Side-chain replacements in a nanobody against an L-asparaginase N-terminal domain-containing protein

The target was an L-asparaginase N-terminal domain-containing protein from Actinomycetes.

Target sequence: MTDRILVLTTGGTIDKEYSLAGELVIGAPTVPRLLEPVLSTLEFRVEEVLAKDSLDLDDDDRALIRQRVLEAEEDRIVLTHGTDTMTATAEAIGTVRDRVVVLTGAMQPARMRDSDASFNLGAAVAAVQLLPPGVYVAMSGRVLPAGAVVKDRAAGVFLPA

Starting nanobody, numbered sequentially along the chain: QLQLVESGGGLVQAGGSLRLSCTASGFTGVMGWFRQGPGKEREFVASIGRSGRVAYYADSVKGRFTISRDNAKNTLYLQMNSLKSEDTAVYYCATTEGSPEAFSEEDAYAYWGKGTRVTVSS

This is the structural model for those sequences.
Amino acid sequence: MTDRILVLTTGGTIDKEYSLAGELVIGAPTVPRLLEPVLSTLEFRVEEVLAKDSLDLDDDDRALIRQRVLEAEEDRIVLTHGTDTMTATAEAIGTVRDRVVVLTGAMQPARMRDSDASFNLGAAVAAVQLLPPGVYVAMSGRVLPAGAVVKDRAAGVFLPA
Amino acid sequence: QLQLVESGGGLVQAGGSLRLSCTASGFTGVMGWFRQGPGKEREFVASIGRSGRVAYYADSVKGRFTISRDNAKNTLYLQMNSLKSEDTAVYYCATTEGSPEAFSEEDAYAYWGKGTRVTVSS
């Protein structure tokens, strides 16, 4: 059993920062910083696939994400993604039989003190080690299969479908 | 003063491999490789956390390059496989003083080596 987990990043609020002009924009991936202080023997390989707000993703972007998931050597994959279309990407990845793929993100930027980013990432890392092969979403304290989760935009939470 | 010394650069045919090394004279934080190709701005290649457990890669090198470190030898490595002509650059080793907010941002790196040249011929 390998201890290596692949983390693929795509942008979204988890990676937002204020620009010099004072705009909230997607910056460099924050996952390496979030993982760095964790004392563990687990190894993480982090790759940036995209740097987009999830509302700006198109079908080609989702196909690229799917390709990267299927090509990975690791069988445990965490994918950080913007929350608005995370469920669409989870479904676009489709059926996987030989790996566990867990999508997560944050409602507040990881750079903010009270962000949910570290909590969600921790849940995704745990889930990827425990769940059978498949595609899942780890958000709002829940881990739910692709196709069985919806974002309630008014409440800002992910719920069973 | 902390010194970073890169080695292992050279001329290599496309499809070939090289291994770069960077030896540090003292304490290092998060370490990274950056490169500057002809006529281009310096760009991020890969970085690795202090413990060696968290590695982060630019999209242009994913699957082809592997970053690692040996803290007992105070040495950072970059294994470069399947080299392409666009990998031609001066490669720089760098380290942070603490934990940066993002591993790929050049401004987070406080100390820099002088670089080692990699030339990939077609």

Every structure and every change in binding described here was predicted, and none was measured.

The first candidate combined p.Val30Gly in the nanobody's CDR1 with p.Gly49Arg in CDR2, and ranked far lower than the starting design, which served as the baseline. Val30 had made no lasting contact, while Gly49 had just grazed Glu36 on a target helix. The candidate could not be placed reliably on the target. Arginine may have crowded a spot suited to glycine, though either replacement could have been responsible.

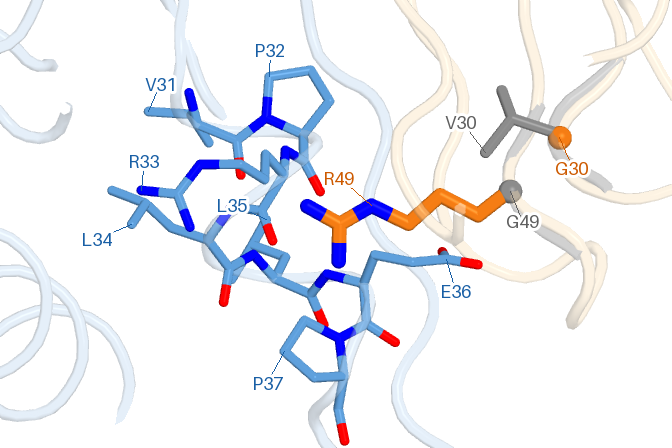
The p.Gly49Arg and p.Val30Gly replacements overlaid on the baseline pose near target Val31 to Pro37, with old side chains gray, new ones orange and target residues blue. These views use one predicted model apiece and draw its polar contacts as dashes; the discussion ignores those that don't recur across predictions.

Pairing p.Arg53Phe with p.Tyr56Asn, along the strand leaving CDR2, also ranked far lower. Arg53 had hydrogen-bonded to the backbone of target Val38, Ser40 and Leu42, and Tyr56 had rested against target Pro29, Pro32 and Val46. No dependable complex emerged. A phenyl ring cannot donate those hydrogen bonds, and asparagine offers little nonpolar surface, so both replacements plausibly hurt.

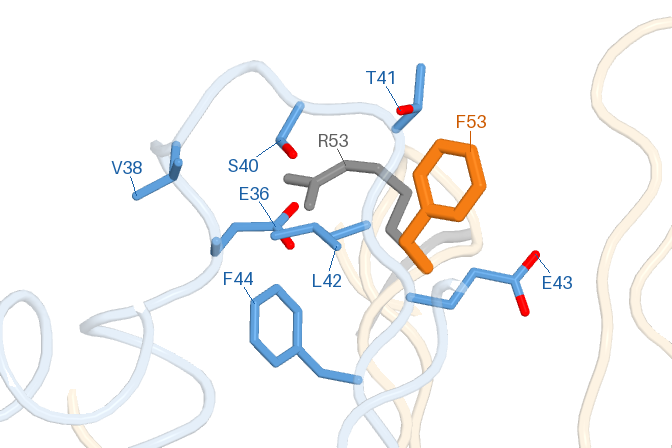
The p.Arg53Phe replacement overlaid on the baseline pose, beside target Val38, Ser40, Thr41 and Leu42.

With p.Tyr56Asn and the CDR3 replacement p.Ser104Thr, the design ranked far lower than the baseline. Asn56 still reached target Pro32 and Val46 but had lost Pro29, while Thr104, like the serine, only skimmed the target near Ala28. Binder Phe103 gained contact with target Arg33, and binder Glu105 lost its salt bridge to target Arg111. Poorer coverage of the nonpolar patch seemed the likeliest cause.

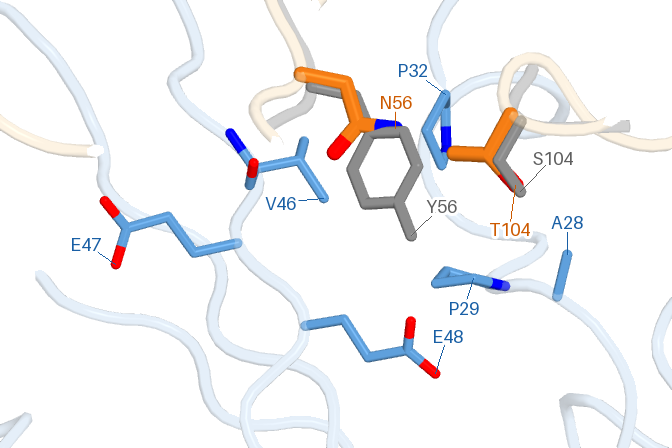
The p.Tyr56Asn and p.Ser104Thr replacements with target Ala28, Pro29, Pro32 and Val46.

On its own, p.Phe103Trp in CDR3 ranked higher and became the baseline. Phenylalanine had lain against Pro32 and Glu36 of the target helix, and tryptophan kept both while extending to Arg33. Binder Ser51 also gained hydrogen bonds to target Glu36, although the salt bridge from binder Glu105 to target Arg111 disappeared. The broader indole ring probably covered the helix better.

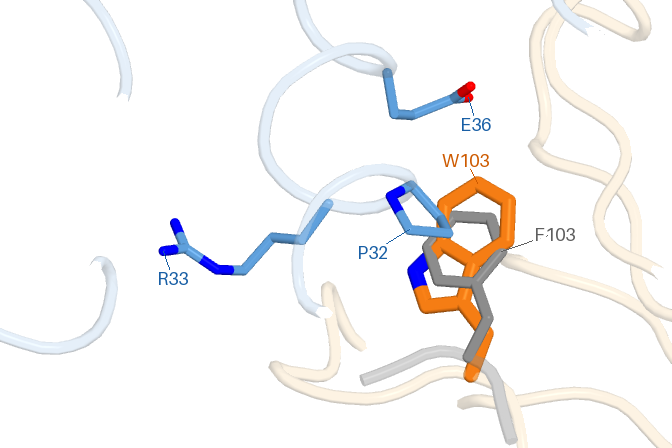
The p.Phe103Trp replacement with target Pro32, Arg33 and Glu36.

The next candidate carried p.Tyr56Met and p.Ala108Glu and ranked higher, so both were kept. Met56 met the same target residues as tyrosine, Pro29, Pro32 and Val46, while CDR3 position 108 made no persistent contact before or after. Binder Trp103 slipped away from target Arg33. Flexible, nonpolar methionine may have fitted the patch more closely, but the contacts did not explain the gain or assign it to either replacement.

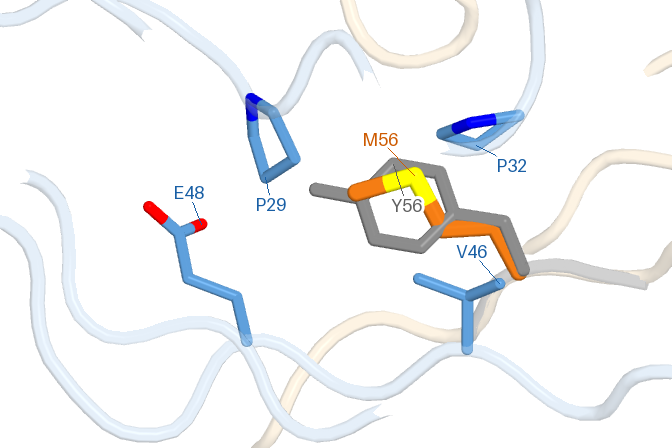
The p.Tyr56Met replacement with target Pro29, Pro32, Val46 and Glu48.

Introducing p.Val54Asn gave a candidate that ranked far lower than this new baseline. Valine had sat between the target's helix and strand, touching Pro32, Leu35 and Phe44, of which asparagine retained only Phe44. Hydrogen bonds from binder Ser51 to target Glu36 and from binder Arg53 to target Val38 went too, though binder Glu101 gained a salt bridge to target Arg111. A polar amide was presumably a poor match for this hydrophobic recess.

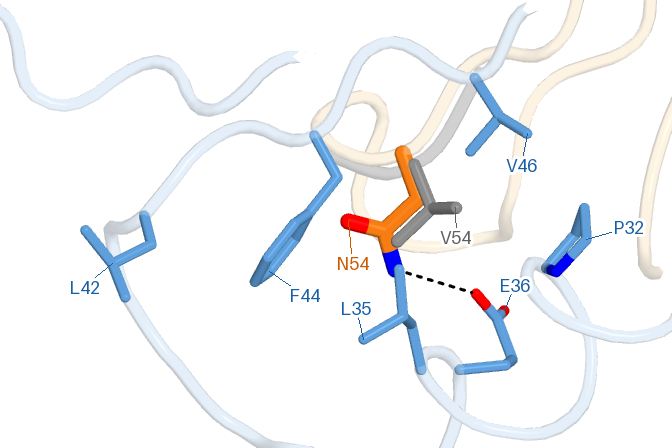
The p.Val54Asn replacement among target Pro32, Leu35, Phe44 and Val46.

At the same position, p.Val54Tyr likewise ranked far lower. The model gave no trustworthy placement, so the new contacts were unknown. The recess formed by target Pro32, Leu35 and Phe44 was probably too small for the ring, suggesting that size mattered here as well as polarity.

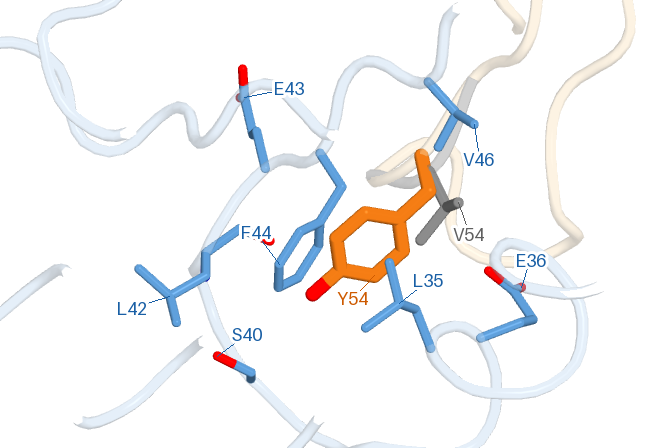
The p.Val54Tyr replacement overlaid on the baseline pose, near target Leu35, Leu42 and Phe44.

In CDR3, p.Trp103Thr together with p.Glu105Phe ranked far lower. Threonine kept none of tryptophan's contact with target Pro32 and Glu36, while Phe105 simply took over the glutamate's contact with target Ala28. Binder Val54 lost target Leu35, and binder Met56 lost target Pro29 and Pro32. New contacts, including binder Pro100 against target Glu36, suggested that the nanobody had shifted, perhaps for want of the large ring supporting it on the helix.

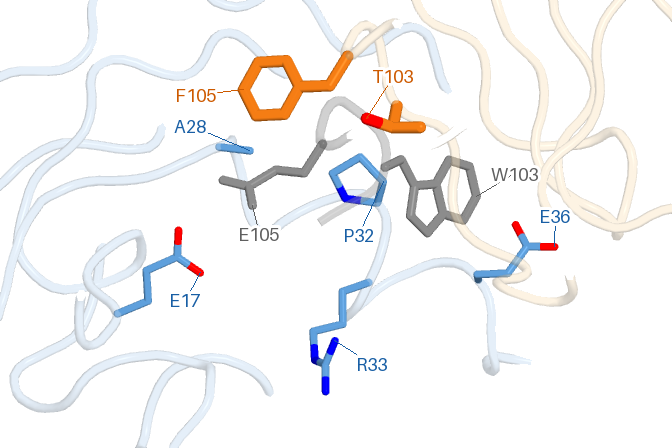
The p.Trp103Thr and p.Glu105Phe replacements with target Ala28, Pro32, Arg33 and Glu36.

The CDR2 pair p.Arg50Glu and p.Ser51Thr ranked about level with the baseline and was not kept. Position 50 bonded to target Glu36 through its backbone, an interaction that survived the charge reversal. Thr51 gave up serine's hydrogen bonds to that glutamate, and binder Arg53 lost its bond to target Leu42, so these particular bonds appeared dispensable.

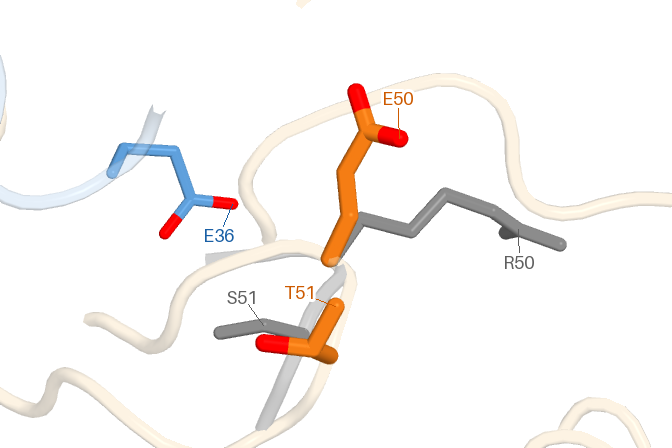
The p.Arg50Glu and p.Ser51Thr replacements beside target Glu36.

A candidate bearing only p.Gly49Lys ranked far lower. Glycine had lain at the very edge of contact with target Glu36, and with lysine there the nanobody found no convincing position. Although lysine could in principle pair with that glutamate, the loop apparently needed glycine's small size or its backbone freedom.

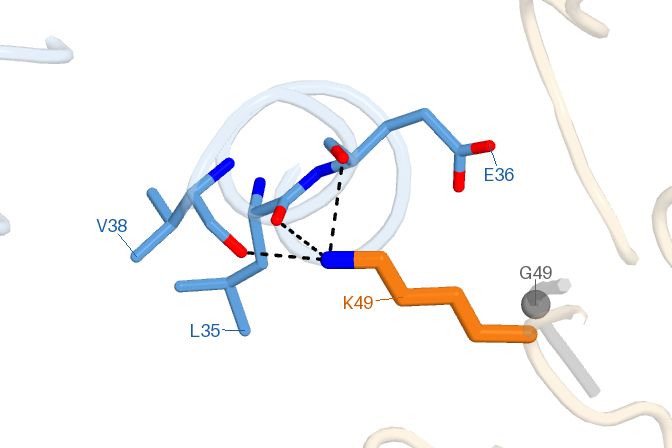
The p.Gly49Lys replacement with target Leu35, Glu36 and Val38.

Combining p.Ala55Thr and p.Glu101Asp left the ranking essentially unchanged, and the baseline stayed. Thr55 preserved the main-chain pairing with target Phe44 and Val46 and added a hydrogen bond to the Phe44 backbone. In CDR3, Asp101 maintained the salt bridge to target Arg33 and also touched Arg111. The existing interactions thus survived, and the additions brought no evident net benefit.

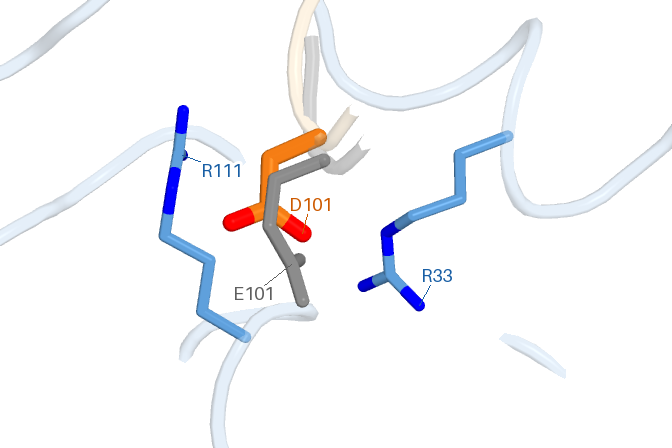
The p.Glu101Asp replacement with target Arg33 and Arg111.

The candidate with p.Arg50Trp and p.Ser104Ala ranked lower. Trp50 retained the backbone hydrogen bond to target Glu36, but its ring found no partner. Ala104 stayed marginally in touch with target Ala28 and lost serine's faint contact with Pro29. These small differences did not account for the drop.

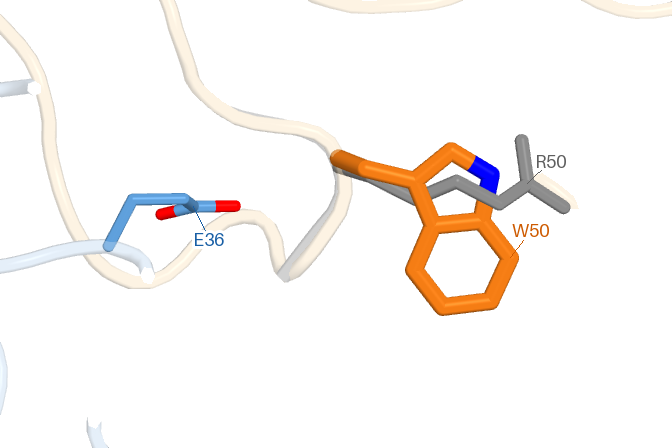
The p.Arg50Trp replacement beside target Glu36.

Made alone, p.Arg53Leu ranked lower than the baseline. Leucine kept the main-chain pairing with target Phe44 and still leaned on Thr41, but lost the packing against Ser40 and the hydrogen bonds to the backbone of Val38, Ser40 and Leu42. Binder Ser51 also released target Glu36. The target loop seemed to favor arginine's guanidinium group, which can donate to several carbonyls at once.

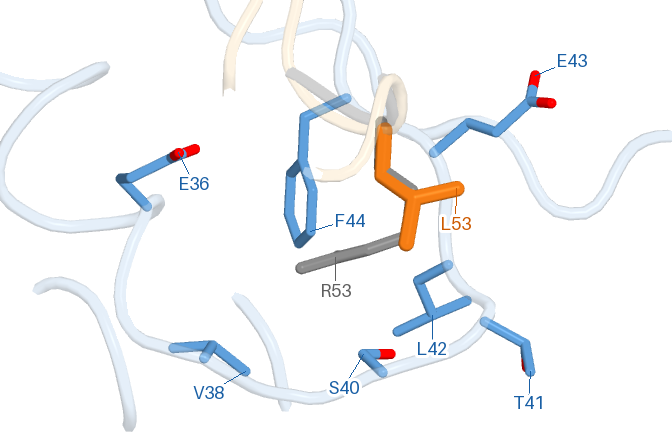
The p.Arg53Leu replacement with target Val38, Ser40, Thr41, Leu42 and Phe44.

Back in CDR3, p.Ser99Asn with p.Glu101Tyr ranked higher, and both entered the baseline. Ser99 had made no stable contact, whereas Asn99 lay against target Arg33 and Glu36 and hydrogen-bonded with Arg33 through both its backbone and its side chain. Tyr101 gave up the salt bridge to target Arg33 but spread across Thr30, Arg33 and Arg111. Aromatic rings sit well against arginines, so either the wider packing or the new hydrogen bonds could have driven the gain.

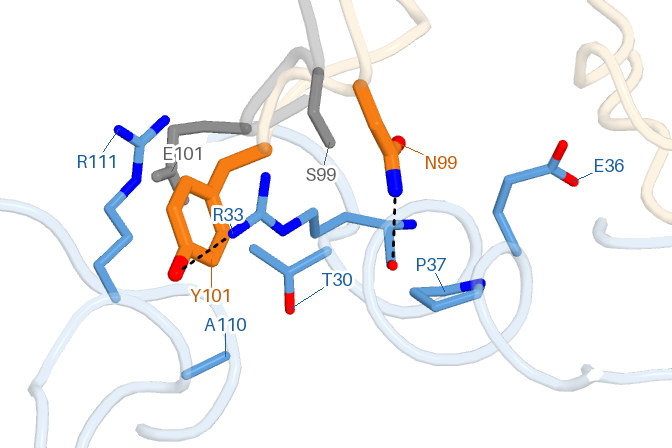
The p.Ser99Asn and p.Glu101Tyr replacements with target Thr30, Arg33, Glu36 and Arg111.

Against that baseline, p.Met56Lys ranked far lower. Methionine had covered target Pro29, Pro32 and Val46, and no reliable binding geometry was found for the lysine candidate. Since the two side chains are similar in length and flexibility, the probable cost was placing a charge on a nonpolar patch.

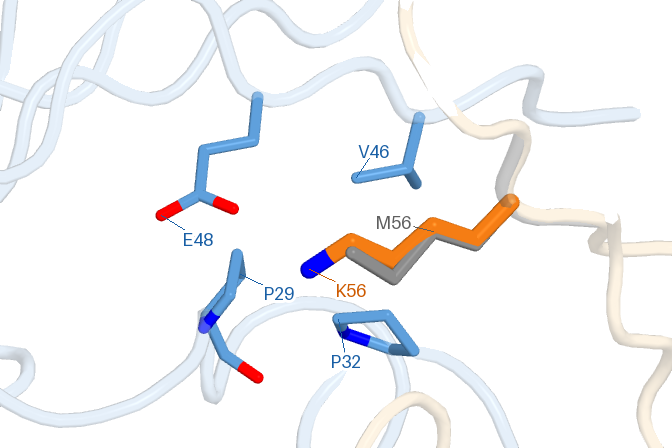
The p.Met56Lys replacement overlaid on the baseline pose, near target Pro29, Pro32 and Val46.

When p.Gly49His was joined with p.Trp103Ile, the candidate ranked far lower. Its position on the target was too uncertain to read contacts from. Histidine added bulk where glycine had approached target Glu36, and isoleucine removed the ring that had covered target Pro32 and Glu36. Earlier candidates made both plausible causes.

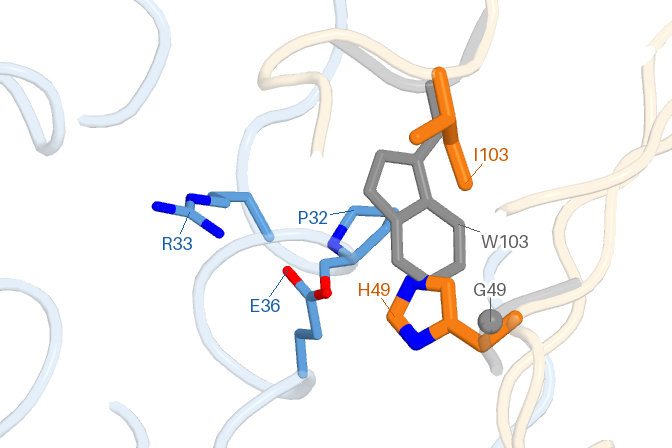
The p.Gly49His and p.Trp103Ile replacements with target Pro32, Arg33 and Glu36.

The combination of p.Gly49Arg and p.Ala55Phe ranked far lower as well. Unlike glycine, Arg49 formed a salt bridge with target Glu36 and a hydrogen bond to the Pro32 backbone. Phe55 kept the strand pairing and added packing against target Arg4, Glu43, Phe44 and Arg45. However, binder Arg50 and Ser51 lost their hydrogen bonds to target Glu36. Binder Asp59 and Lys62 also came near like charges, target Glu47 and Arg45 respectively, although Lys62 gained a salt bridge to Glu47. The added contacts may have come at the price of unseating CDR2.

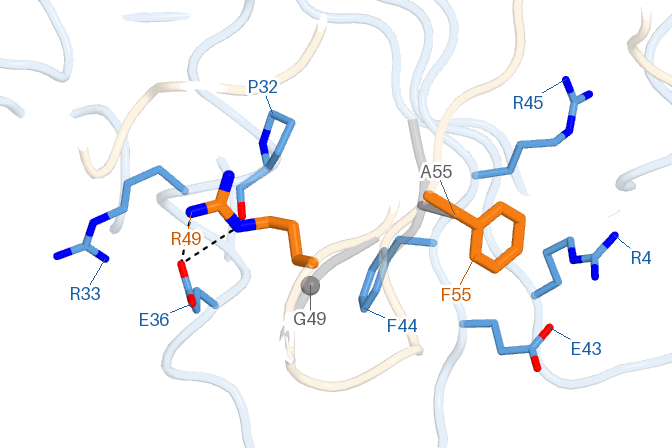
The p.Gly49Arg and p.Ala55Phe replacements with target Arg4, Pro32, Glu36 and Glu43 to Arg45.

A candidate carrying p.Gly49Leu and p.Asn99His ranked far lower than the baseline. Leu49 pressed against target Glu36, and binder Arg50 and Ser51 again lost their hydrogen bonds to it. His99 kept most of asparagine's contacts, exchanging the bond to the backbone of target Arg33 for one to Glu36. The recurring disturbance pointed to bulk at position 49, without ruling out a cost from histidine.

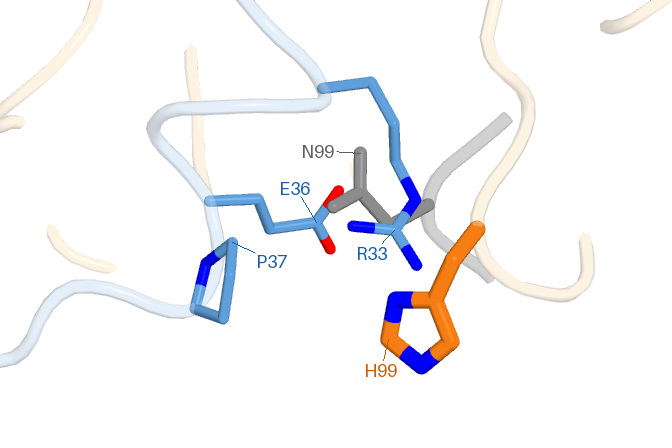
The p.Asn99His replacement with target Arg33, Glu36 and Pro37.

The best design overall therefore carried p.Tyr56Met, p.Ser99Asn, p.Glu101Tyr, p.Phe103Trp and p.Ala108Glu. It ranked far higher than the start, and its interface was predicted with confidence.

Final sequence: QLQLVESGGGLVQAGGSLRLSCTASGFTGVMGWFRQGPGKEREFVASIGRSGRVAMYADSVKGRFTISRDNAKNTLYLQMNSLKSEDTAVYYCATTEGNPYAWSEEDEYAYWGKGTRVTVSS

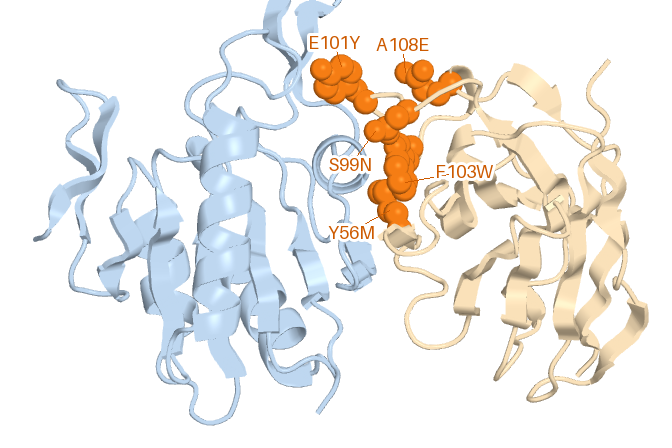
The whole final complex, with the target pale blue, the nanobody pale orange and side chains that differ from the start as orange spheres.

Taken together, the predictions favored a binder that paired with the target's strand and covered the neighboring helix. The backbone of binder positions 53, 55 and 57 supplied the pairing with target Phe44 and Val46, while binder Asp59 and Lys62, never varied, formed salt bridges with target Arg68 and Glu71. Position 53 did best with arginine, donating hydrogen bonds to the target loop around Ser40. Position 54 favored compact, hydrophobic valine, and position 56 a sizeable uncharged side chain, methionine or tyrosine, over target Pro29, Pro32 and Val46.

In CDR3, the predictions favored a large aromatic ring at 103, with tryptophan the only improvement isolated by a single replacement, and the pair Asn99 and Tyr101 around target Arg33. They argued against asparagine or lysine at binder position 56, a polar or bulky residue at 54, and probably the loss of the ring at 103. Every candidate that replaced binder Gly49 ranked far lower, even when it made new contacts, so predicted binding was best served by leaving that position without a side chain.